Q: The target is a class II aldolase/adducin N-terminal domain-containing protein from unclassified Elusimicrobiota.

Target sequence: MFSDIIKYCKELYFQGTNNSHSGNVSYCKGNKIYITRHGARMGDLSFKDFIVVNLEDEKKDQNASVEVNVHREIYIANPDVKTIIHAHPPHAIALSLSFDKIIPIDVEGNHYLPEIPIVAEVEKLPEYLCKYKIVLVKGHGSFAAGKDFEEVYLYTSVCESASKILILNNSVKSGGSGC

Starting minibinder: HRSRADRSPAAERELQRIARAMRRLLRRRFRGRSTAADERRLDTLMLRLFDILDSGEDKDRLYDRVEREARRR

The two are predicted to dock like this:
Amino acid sequence: MFSDIIKYCKELYFQGTNNSHSGNVSYCKGNKIYITRHGARMGDLSFKDFIVVNLEDEKKDQNASVEVNVHREIYIANPDVKTIIHAHPPHAIALSLSFDKIIPIDVEGNHYLPEIPIVAEVEKLPEYLCKYKIVLVKGHGSFAAGKDFEEVYLYTSVCESASKILILNNSVKSGGSGC
Amino acid sequence: HRSRADRSPAAERELQRIARAMRRLLRRRFRGRSTAADERRLDTLMLRLFDILDSGEDKDRLYDRVEREARRR
């Protein structure tokens, strides 16, 4: 699981879905959340980049970052979720600035993610991730939630690919030089 | 924040067992001989390490020591 997290986050970095210091990733087991520390390099993670916080004992974690609390609230609201990836997919973020949702037009994107909602604030994530596999926060990034890292990596990768295709297709239709 | 002095003797023996196993598995990784089963076992040991060590500093210090030992030769 740590080795899988490190591998998938490195792949997202090489795909350009995250830059060197953006995003975070977590795993929930029992009453524990294992999450990347603030400032971790997502393309070069090691075991030392992970911290542990309690799922239900917030008083012990009073100094927890805002980012840790976002992951915690998602897990509390969604007991079947065991893994969260927060990424900064640039094409998805670009679309999030102008729209309220993304509807992929490519076959793969439409199959896996027929609708990608965009919310204004992180406080909406627990509710939306009850119904959706991945949600964008306007101008910020994506939160994918699921049962394992292969699943949330897939949704994150497909979200960015579908967004890029939408942008490129619009460029071709408007006579841009997308060649 | 937890110090080494707060752990029971049983927890300390468990830590030593984990450290030895991690060193062997990391050595296999650094020599390019790690299998998928080796990586899964390493993950299990790392999770157990989190259960025993409440301090991130103690966890990092133990991992650094084990990693250095695994890289020798």
């Amino acid at each position: 699981m740590f080795s899988d997290i490190i591998k998938y986050c490195k792949e997202l970095y090489f795909q350009g879905t995250n830059n060197s210091h953006s995003g975070n990733v977590s795993y929930c087991k029992g009453n524990k959340i294992y999450i990347t520390r603030h400032g971790a390099r997502m393309g070069d993670l090691s075991f030392k980049d992970f911290i542990v916080v309690n799922l239900e004992d917030e008083k012990k974690d009073q100094n927890a970052s805002v980012e840790v609390n976002v992951h915690r609230e998602i897990y509390i609201a969604n007991p079947d979720v065991k893994t969260i990836i927060h990424a900064h997919p640039p094409h998805a973020i670009a679309l999030s600035l102008s729209f309220d949702k993304i509807i992929p037009i490519d076959v793969e994107g439409n199959h896996y993610l027929p609708e990608i909602p965009i919310v204004a604030e992180v406080e909406k994530l627990p509710e939306y991730l009850c119904k959706y596999k991945i949600v964008l926060v306007k101008g910020h990034g994506s939160f994918a939630a699921g049962k394992d890292f292969e699943e949330v990596y897939l949704y994150t990768s497909v979200c960015e690919s579908a967004s890029k295709i939408l942008i490129l297709n619009n460029s071709v239709k408007s006579g841009g030089s997308g060649c | 924040h937890r110090s080494r002095a707060d752990r029971s003797p049983a927890a300390e023996r468990e830590l030593q067992r984990i450290a030895r196993a991690m060193r062997r598995l990391l050595r296999r990784r650094f020599r390019g001989r790690s299998t998928a089963a080796d990586e899964r076992r390493l993950d299990t040991l790392m999770l157990r390490l989190f259960d025993i060590l409440d301090s991130g500093e103690d966890k990092d210090r133990l991992y650094d020591r084990v990693e250095r030992e695994a890289r020798r030769r």

A: Every structure and outcome here is predicted by a model rather than measured.

Q: What does E39L do, on the binder's third helix?

A: Glu39 only grazes target Ser3. The change is predicted to strengthen binding greatly, and this design becomes the parent sequence. Leu39 also just grazes Ser3, but binder Leu42 now meets target Phe47 as binder Leu49, Phe50 and Lys59 leave it. Lys59 also gains a hydrogen bond to the backbone of target Lys48. Removing a charge near a hydrophobic patch may help the helix settle.

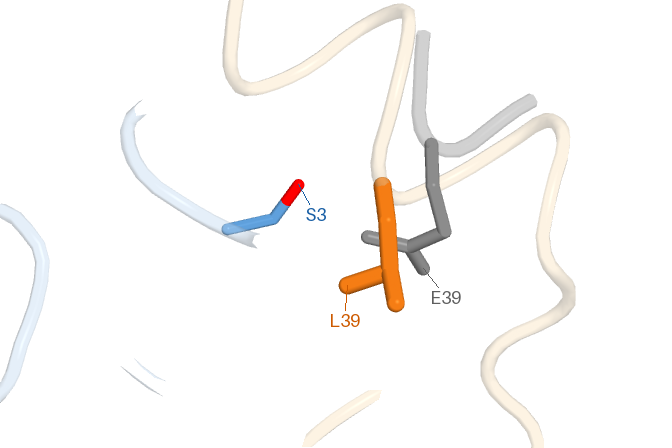
E39L is shown with target Ser3, with the old side chain gray, the new one orange and the target residue blue. Throughout, dashed lines are the polar contacts of just the one model drawn; only those that persist from model to model count as bonds in the text.

Q: What about L39F, L42S and D51L together?

A: On the same helix, Leu42 rests against target Phe47, while Leu39 and Asp51 skim target Ser3 and Tyr34, respectively. The variant underperforms badly in silico and is dropped. It has no reliable docked position. Serine plausibly gives up useful hydrophobic contact, but the changes cannot be judged separately.

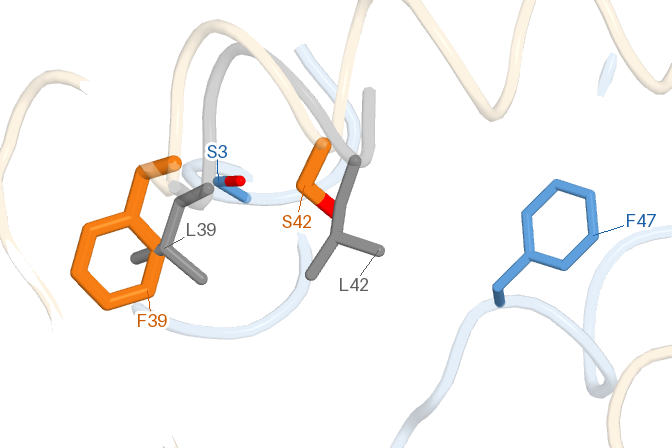
L39F and L42S are shown with target Ser3 and Phe47.

Q: And D60Y, on the fourth helix?

A: Binder Asp60 lies against target Lys48. This change is predicted to weaken binding sharply, so aspartate stays. The variant cannot be placed with confidence. A small acid may suit these positively charged surroundings better than a bulky ring.

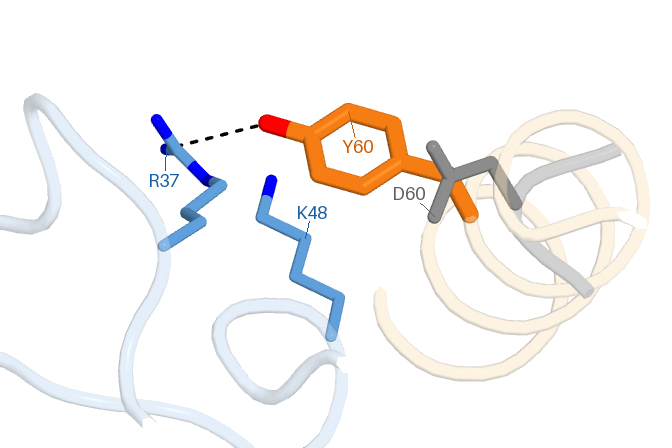
D60Y is shown with target Arg37 and Lys48.

Q: How does Y63W fare?

A: Tyr63, also on the fourth helix, contacts target Phe47 and Lys48. Predicted binding is about the same, and the parent sequence stands. Trp63 meets the same pair, while binder Asp64 stops packing against Lys48. Either ring seems adequate in this setting.

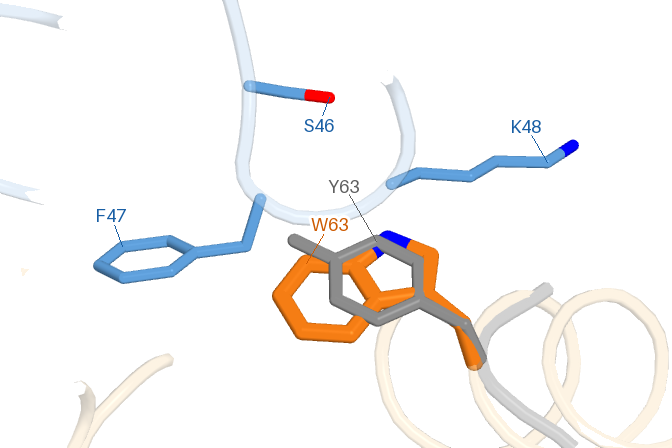
Y63W is shown with target Ser46, Phe47 and Lys48.

Q: What comes of L47P with D54G?

A: Binder Leu47, on the third helix, touches target Met1, Phe2 and Tyr34. Asp54, in the following loop, has no lasting partner. The pair underperforms by a wide margin in silico and is discarded. Pro47 loses Met1, and binder Asp64 loses its packing against target Lys48, although binder Ser55 reaches target Ile51 and Val52. Proline lacks a backbone amide hydrogen and probably disturbs the helix, while glycine may loosen the loop.

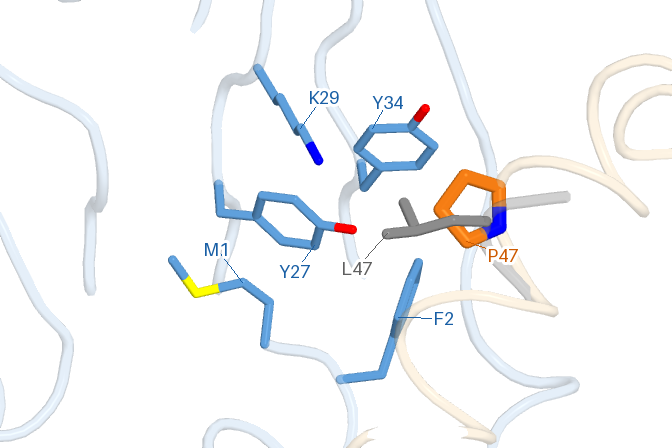
L47P is shown with target Met1, Phe2, Tyr27, Lys29 and Tyr34.

Q: Suppose the step is F50I with K59F?

A: Binder Phe50 nestles among target Phe2, Tyr34, Phe50, Ile51 and Val52. Binder Lys59 hydrogen-bonds to the backbone of target Lys48 and Phe50. Binding is predicted to weaken greatly, and neither change is kept. No dependable model of the complex emerges. Isoleucine may underfill the ring's site, and a phenylalanine side chain cannot supply lysine's hydrogen bonds, so either could contribute.

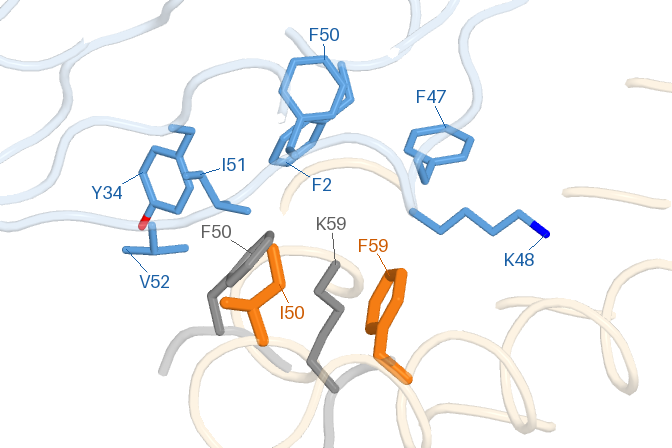
F50I and K59F are shown with target Phe2, Tyr34, Phe47, Lys48, Phe50, Ile51 and Val52.

Q: What happens with R29I, L39T and Y63E?

A: Arg29, on the second helix, brushes target Ile6 and Phe47. Leu39 grazes target Ser3, and Tyr63 leans on target Phe47 and Lys48. In silico the combination heavily underperforms the parent sequence and is set aside. Its placement is uncertain. Losing the ring at binder position 63 is a plausible cause, though this step does not isolate it.

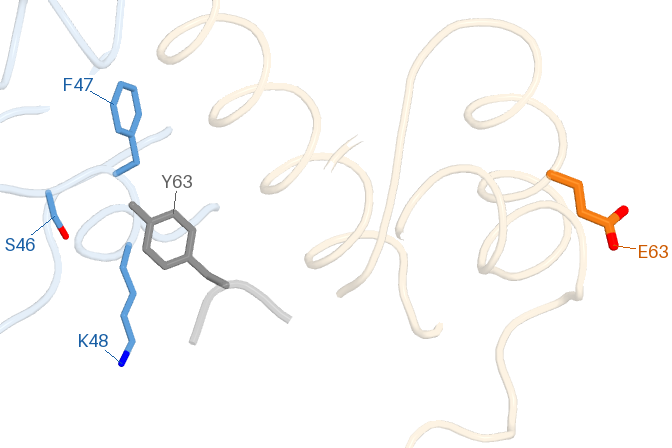
Y63E is shown laid onto the earlier design's pose, with target Ser46, Phe47 and Lys48.

Q: And L42V with F50Y?

A: Leu42 touches target Phe47, and binder Phe50 occupies the patch around target Phe2 and Tyr34. The prediction is essentially unchanged, so the parent sequence remains. Val42 still reaches Phe47. Tyr50 loses target Ile51 but hydrogen-bonds to the backbone of target Phe47, Lys48 and Phe50, while binder Lys59 loses its bond to that same Phe50. The hydroxyl may simply trade one set of interactions for another.

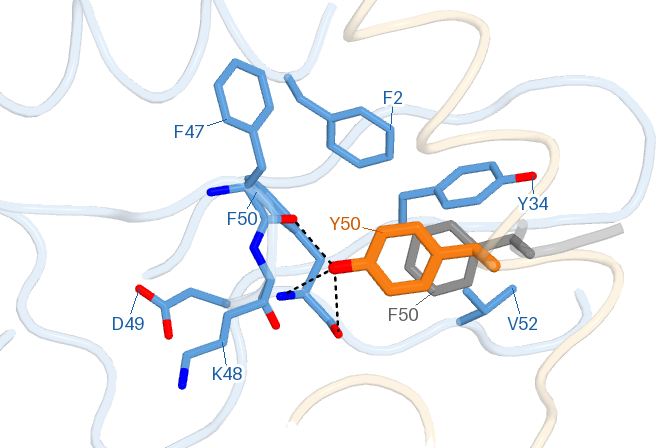
F50Y is shown with target Phe2, Tyr34, Phe47, Lys48, Asp49, Phe50 and Val52.

Q: How about K59L and Y63I?

A: Lys59 bonds to the target backbone at Lys48 and Phe50, and Tyr63 covers target Phe47 and Lys48. This step is predicted to weaken binding and is not adopted. Ile63 keeps both partners, but Leu59 has no stable contact, and binder Asp60 leaves target Lys48. The binder's loop gains contacts with target Ile51, Val52 and Lys60. Lost hydrogen bonds at position 59, the lost ring, or both may outweigh those gains.

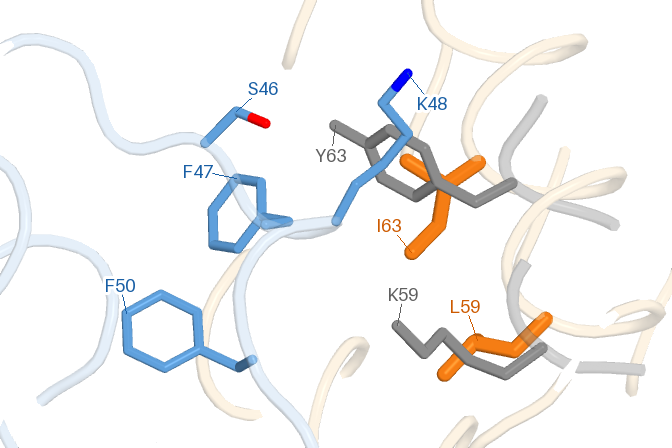
Y63I and K59L are shown with target Ser46, Phe47, Lys48 and Phe50.

Q: What do S3D, L42M and Y63W do together?

A: Binder Ser3, on the first helix, has no persistent target contact. Leu42 and Tyr63 share target Phe47, and Tyr63 also meets target Lys48. This variant outperforms in silico and becomes the parent sequence. Met42 and Trp63 retain those partners, and Asp3 finds none. Binder Leu39 now joins in against Phe47, while binder Asp64 loses its packing against Lys48. A snugger enclosure of Phe47 may explain the gain, but Y63W alone is neutral, and no single change can take the credit.

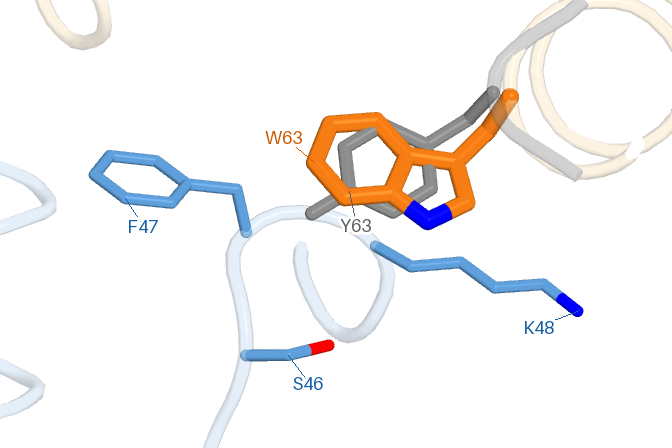
Y63W is shown with target Ser46, Phe47 and Lys48.

Q: What about R73G?

A: Arg73 ends the binder and has no regular contact with the target. The result is level in silico, so arginine stays. Glycine finds no partner either, which suggests this end contributes little to the interface.

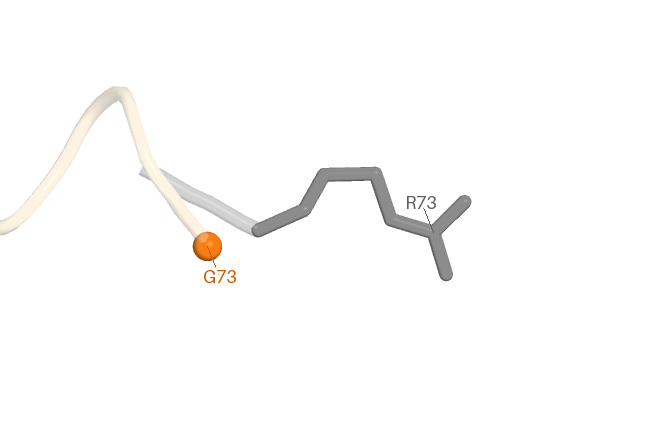
R73G is shown with no target residue near enough to draw.

Q: How do A36D and K59Y fare?

A: Ala36, on the third helix, has no consistent partner, while Lys59 bonds to the backbone of target Lys48 and Phe50. The pair is predicted to strengthen binding, and both enter the parent sequence. Tyr59 keeps only the bond to Phe50, and Asp36 stays unengaged. Binder Asp54 gains packing and a salt bridge with target Lys60, and binder Ser55 meets target Ile51. Target Lys48 loses its contact with binder Asp60 and its salt bridge with binder Asp64. The benefit may come from a better seated loop, though which change drives it is unresolved.

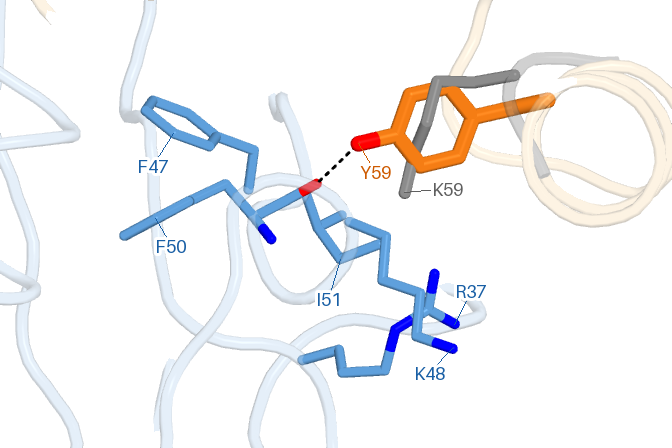
K59Y is shown with target Arg37, Phe47, Lys48, Phe50 and Ile51.

Q: And L47P by itself?

A: Binder Leu47 still touches target Met1, Phe2 and Tyr34. The variant underperforms in silico, so leucine is retained. Pro47 holds only Phe2, and binder Asp43, Asp54 and Ser55 all lose packing contacts. With proline now isolated, lost hydrophobic surface and a distorted helix are the likely reasons.

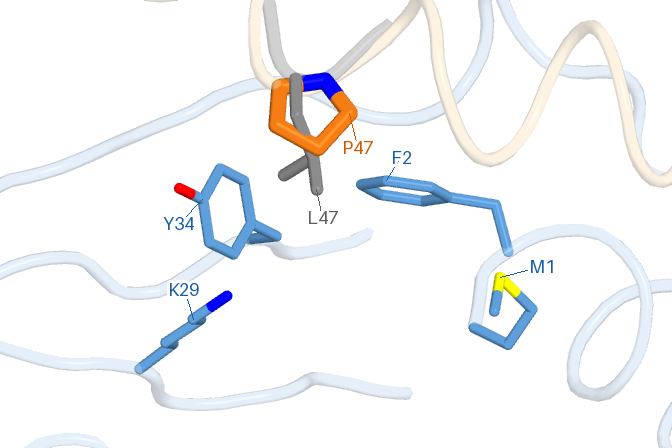
L47P is shown with target Met1, Phe2, Lys29 and Tyr34.

Q: What follows from D3S and M42L?

A: Binder Asp3 lacks a lasting partner, and Met42 rests on target Phe47. Predicted binding holds about steady, leaving the parent sequence in place. The restored serine is unengaged, and Leu42 still meets Phe47, although binder Leu39 slips off it. Neither Asp3, Met42 nor that extra contact appears essential.

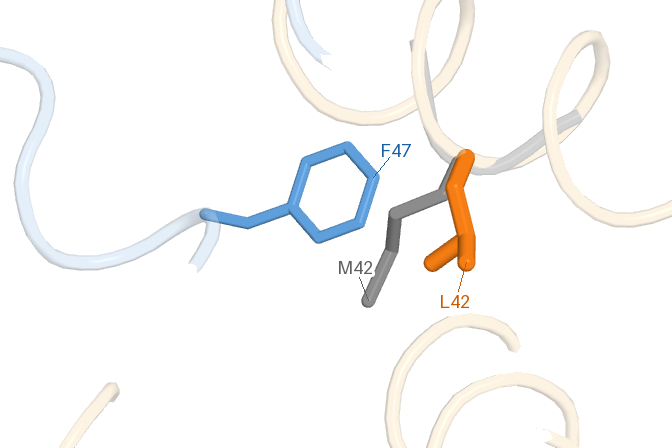
M42L is shown with target Phe47.

Q: And M42L with W63Y?

A: Met42 and Trp63 both contact target Phe47, with Trp63 also against target Lys48. This step is predicted to weaken binding greatly and is rejected. The replacements keep those partners, but the binder's loop loses packing against target Lys60 and Ile51 and a hydrogen bond to target Val52. Binder Tyr59 gains a bond to the Phe47 backbone, and binder Asp64 a salt bridge with Lys48. Since M42L is tolerated alongside D3S, suspicion falls on losing tryptophan. Its earlier neutrality suggests that its value depends on neighbors, perhaps Tyr59.

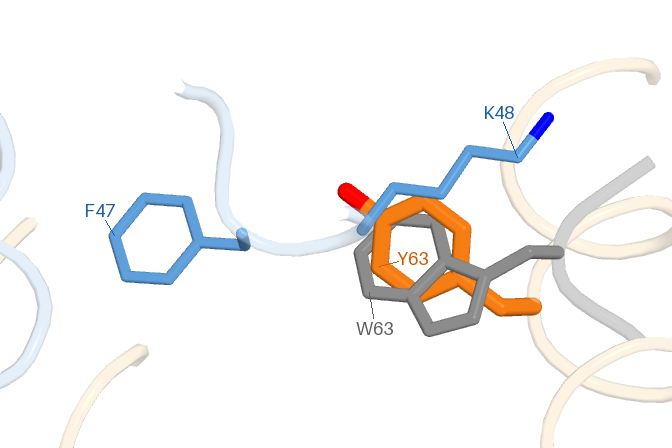
W63Y is shown with target Phe47 and Lys48.

Q: What about E14D, L53V and G56A?

A: Glu14, on the second helix, has no stable target contact. In the loop, Leu53 skims target Val52 and Gly56 skims target Asn63. The variant roughly matches the parent sequence in silico and is not carried forward. Asp14 and Val53 have no lasting partners, while Ala56 brushes target Gln62 and Asn63. Binder Asp54 leaves target Lys60, and binder Ser55 leaves target Ile51. These losses carry no evident cost, so those loop contacts alone cannot explain the earlier outcomes.

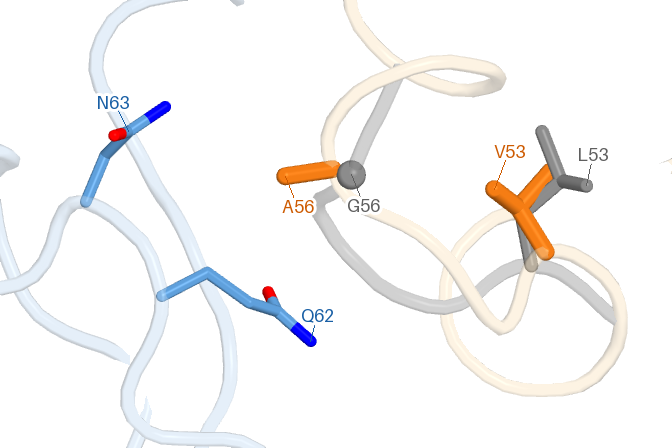
G56A and L53V are shown with target Gln62 and Asn63.

Q: Which design comes out best overall?

A: The one carrying S3D, A36D, E39L, L42M, K59Y and Y63W. It far outperforms the start in silico, and its interface is predicted with confidence.

Final sequence: HRDRADRSPAAERELQRIARAMRRLLRRRFRGRSTDADLRRMDTLMLRLFDILDSGEDYDRLWDRVEREARRR

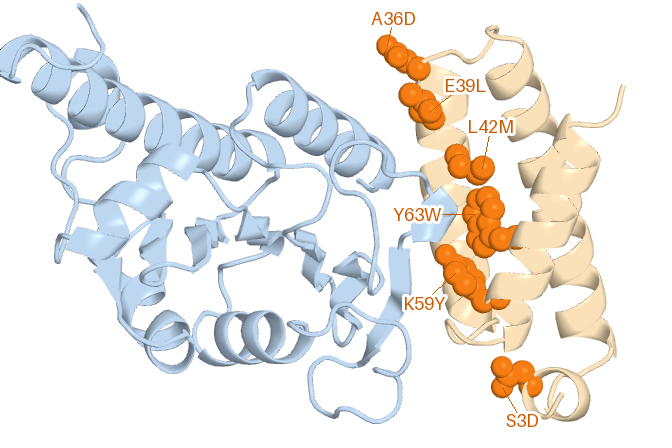
The final complex is shown with the target pale blue, the binder pale orange and side chains that differ from the start as orange spheres.

Q: What does this target want from a binder?

A: The predictions favor a hydrophobic face on the third helix. Binder Leu39, Met42 and Met46 gather around target Phe47, with leucine or valine also tolerated at 42 in the combinations tried. Binder Leu47 and Phe50 cover target Phe2 and Tyr34, and position 50 appears to want an aromatic ring. On the fourth helix, they favor a ring at 63 against target Phe47 and Lys48, and a hydrogen-bond donor at 59 for the backbone of target Phe50. The best design pairs Trp63 with Tyr59.

Polar contacts border this core. Binder Asp43, never varied here, hydrogen-bonds to the backbone of target Met1, Phe2 and Ser3, and binder Ser55 to that of target Val52. Binder Asp54, Asp60 and Glu67 form salt bridges with target Lys60, Arg37 and Lys48, respectively, though the first seems dispensable.

The predictions argue against glutamate at binder position 39, proline at 47 and tyrosine at 60. With less certainty, because the changes come in groups, they also argue against serine at 42, removing the rings at 50 or 63, and a side chain at 59 that cannot hydrogen-bond.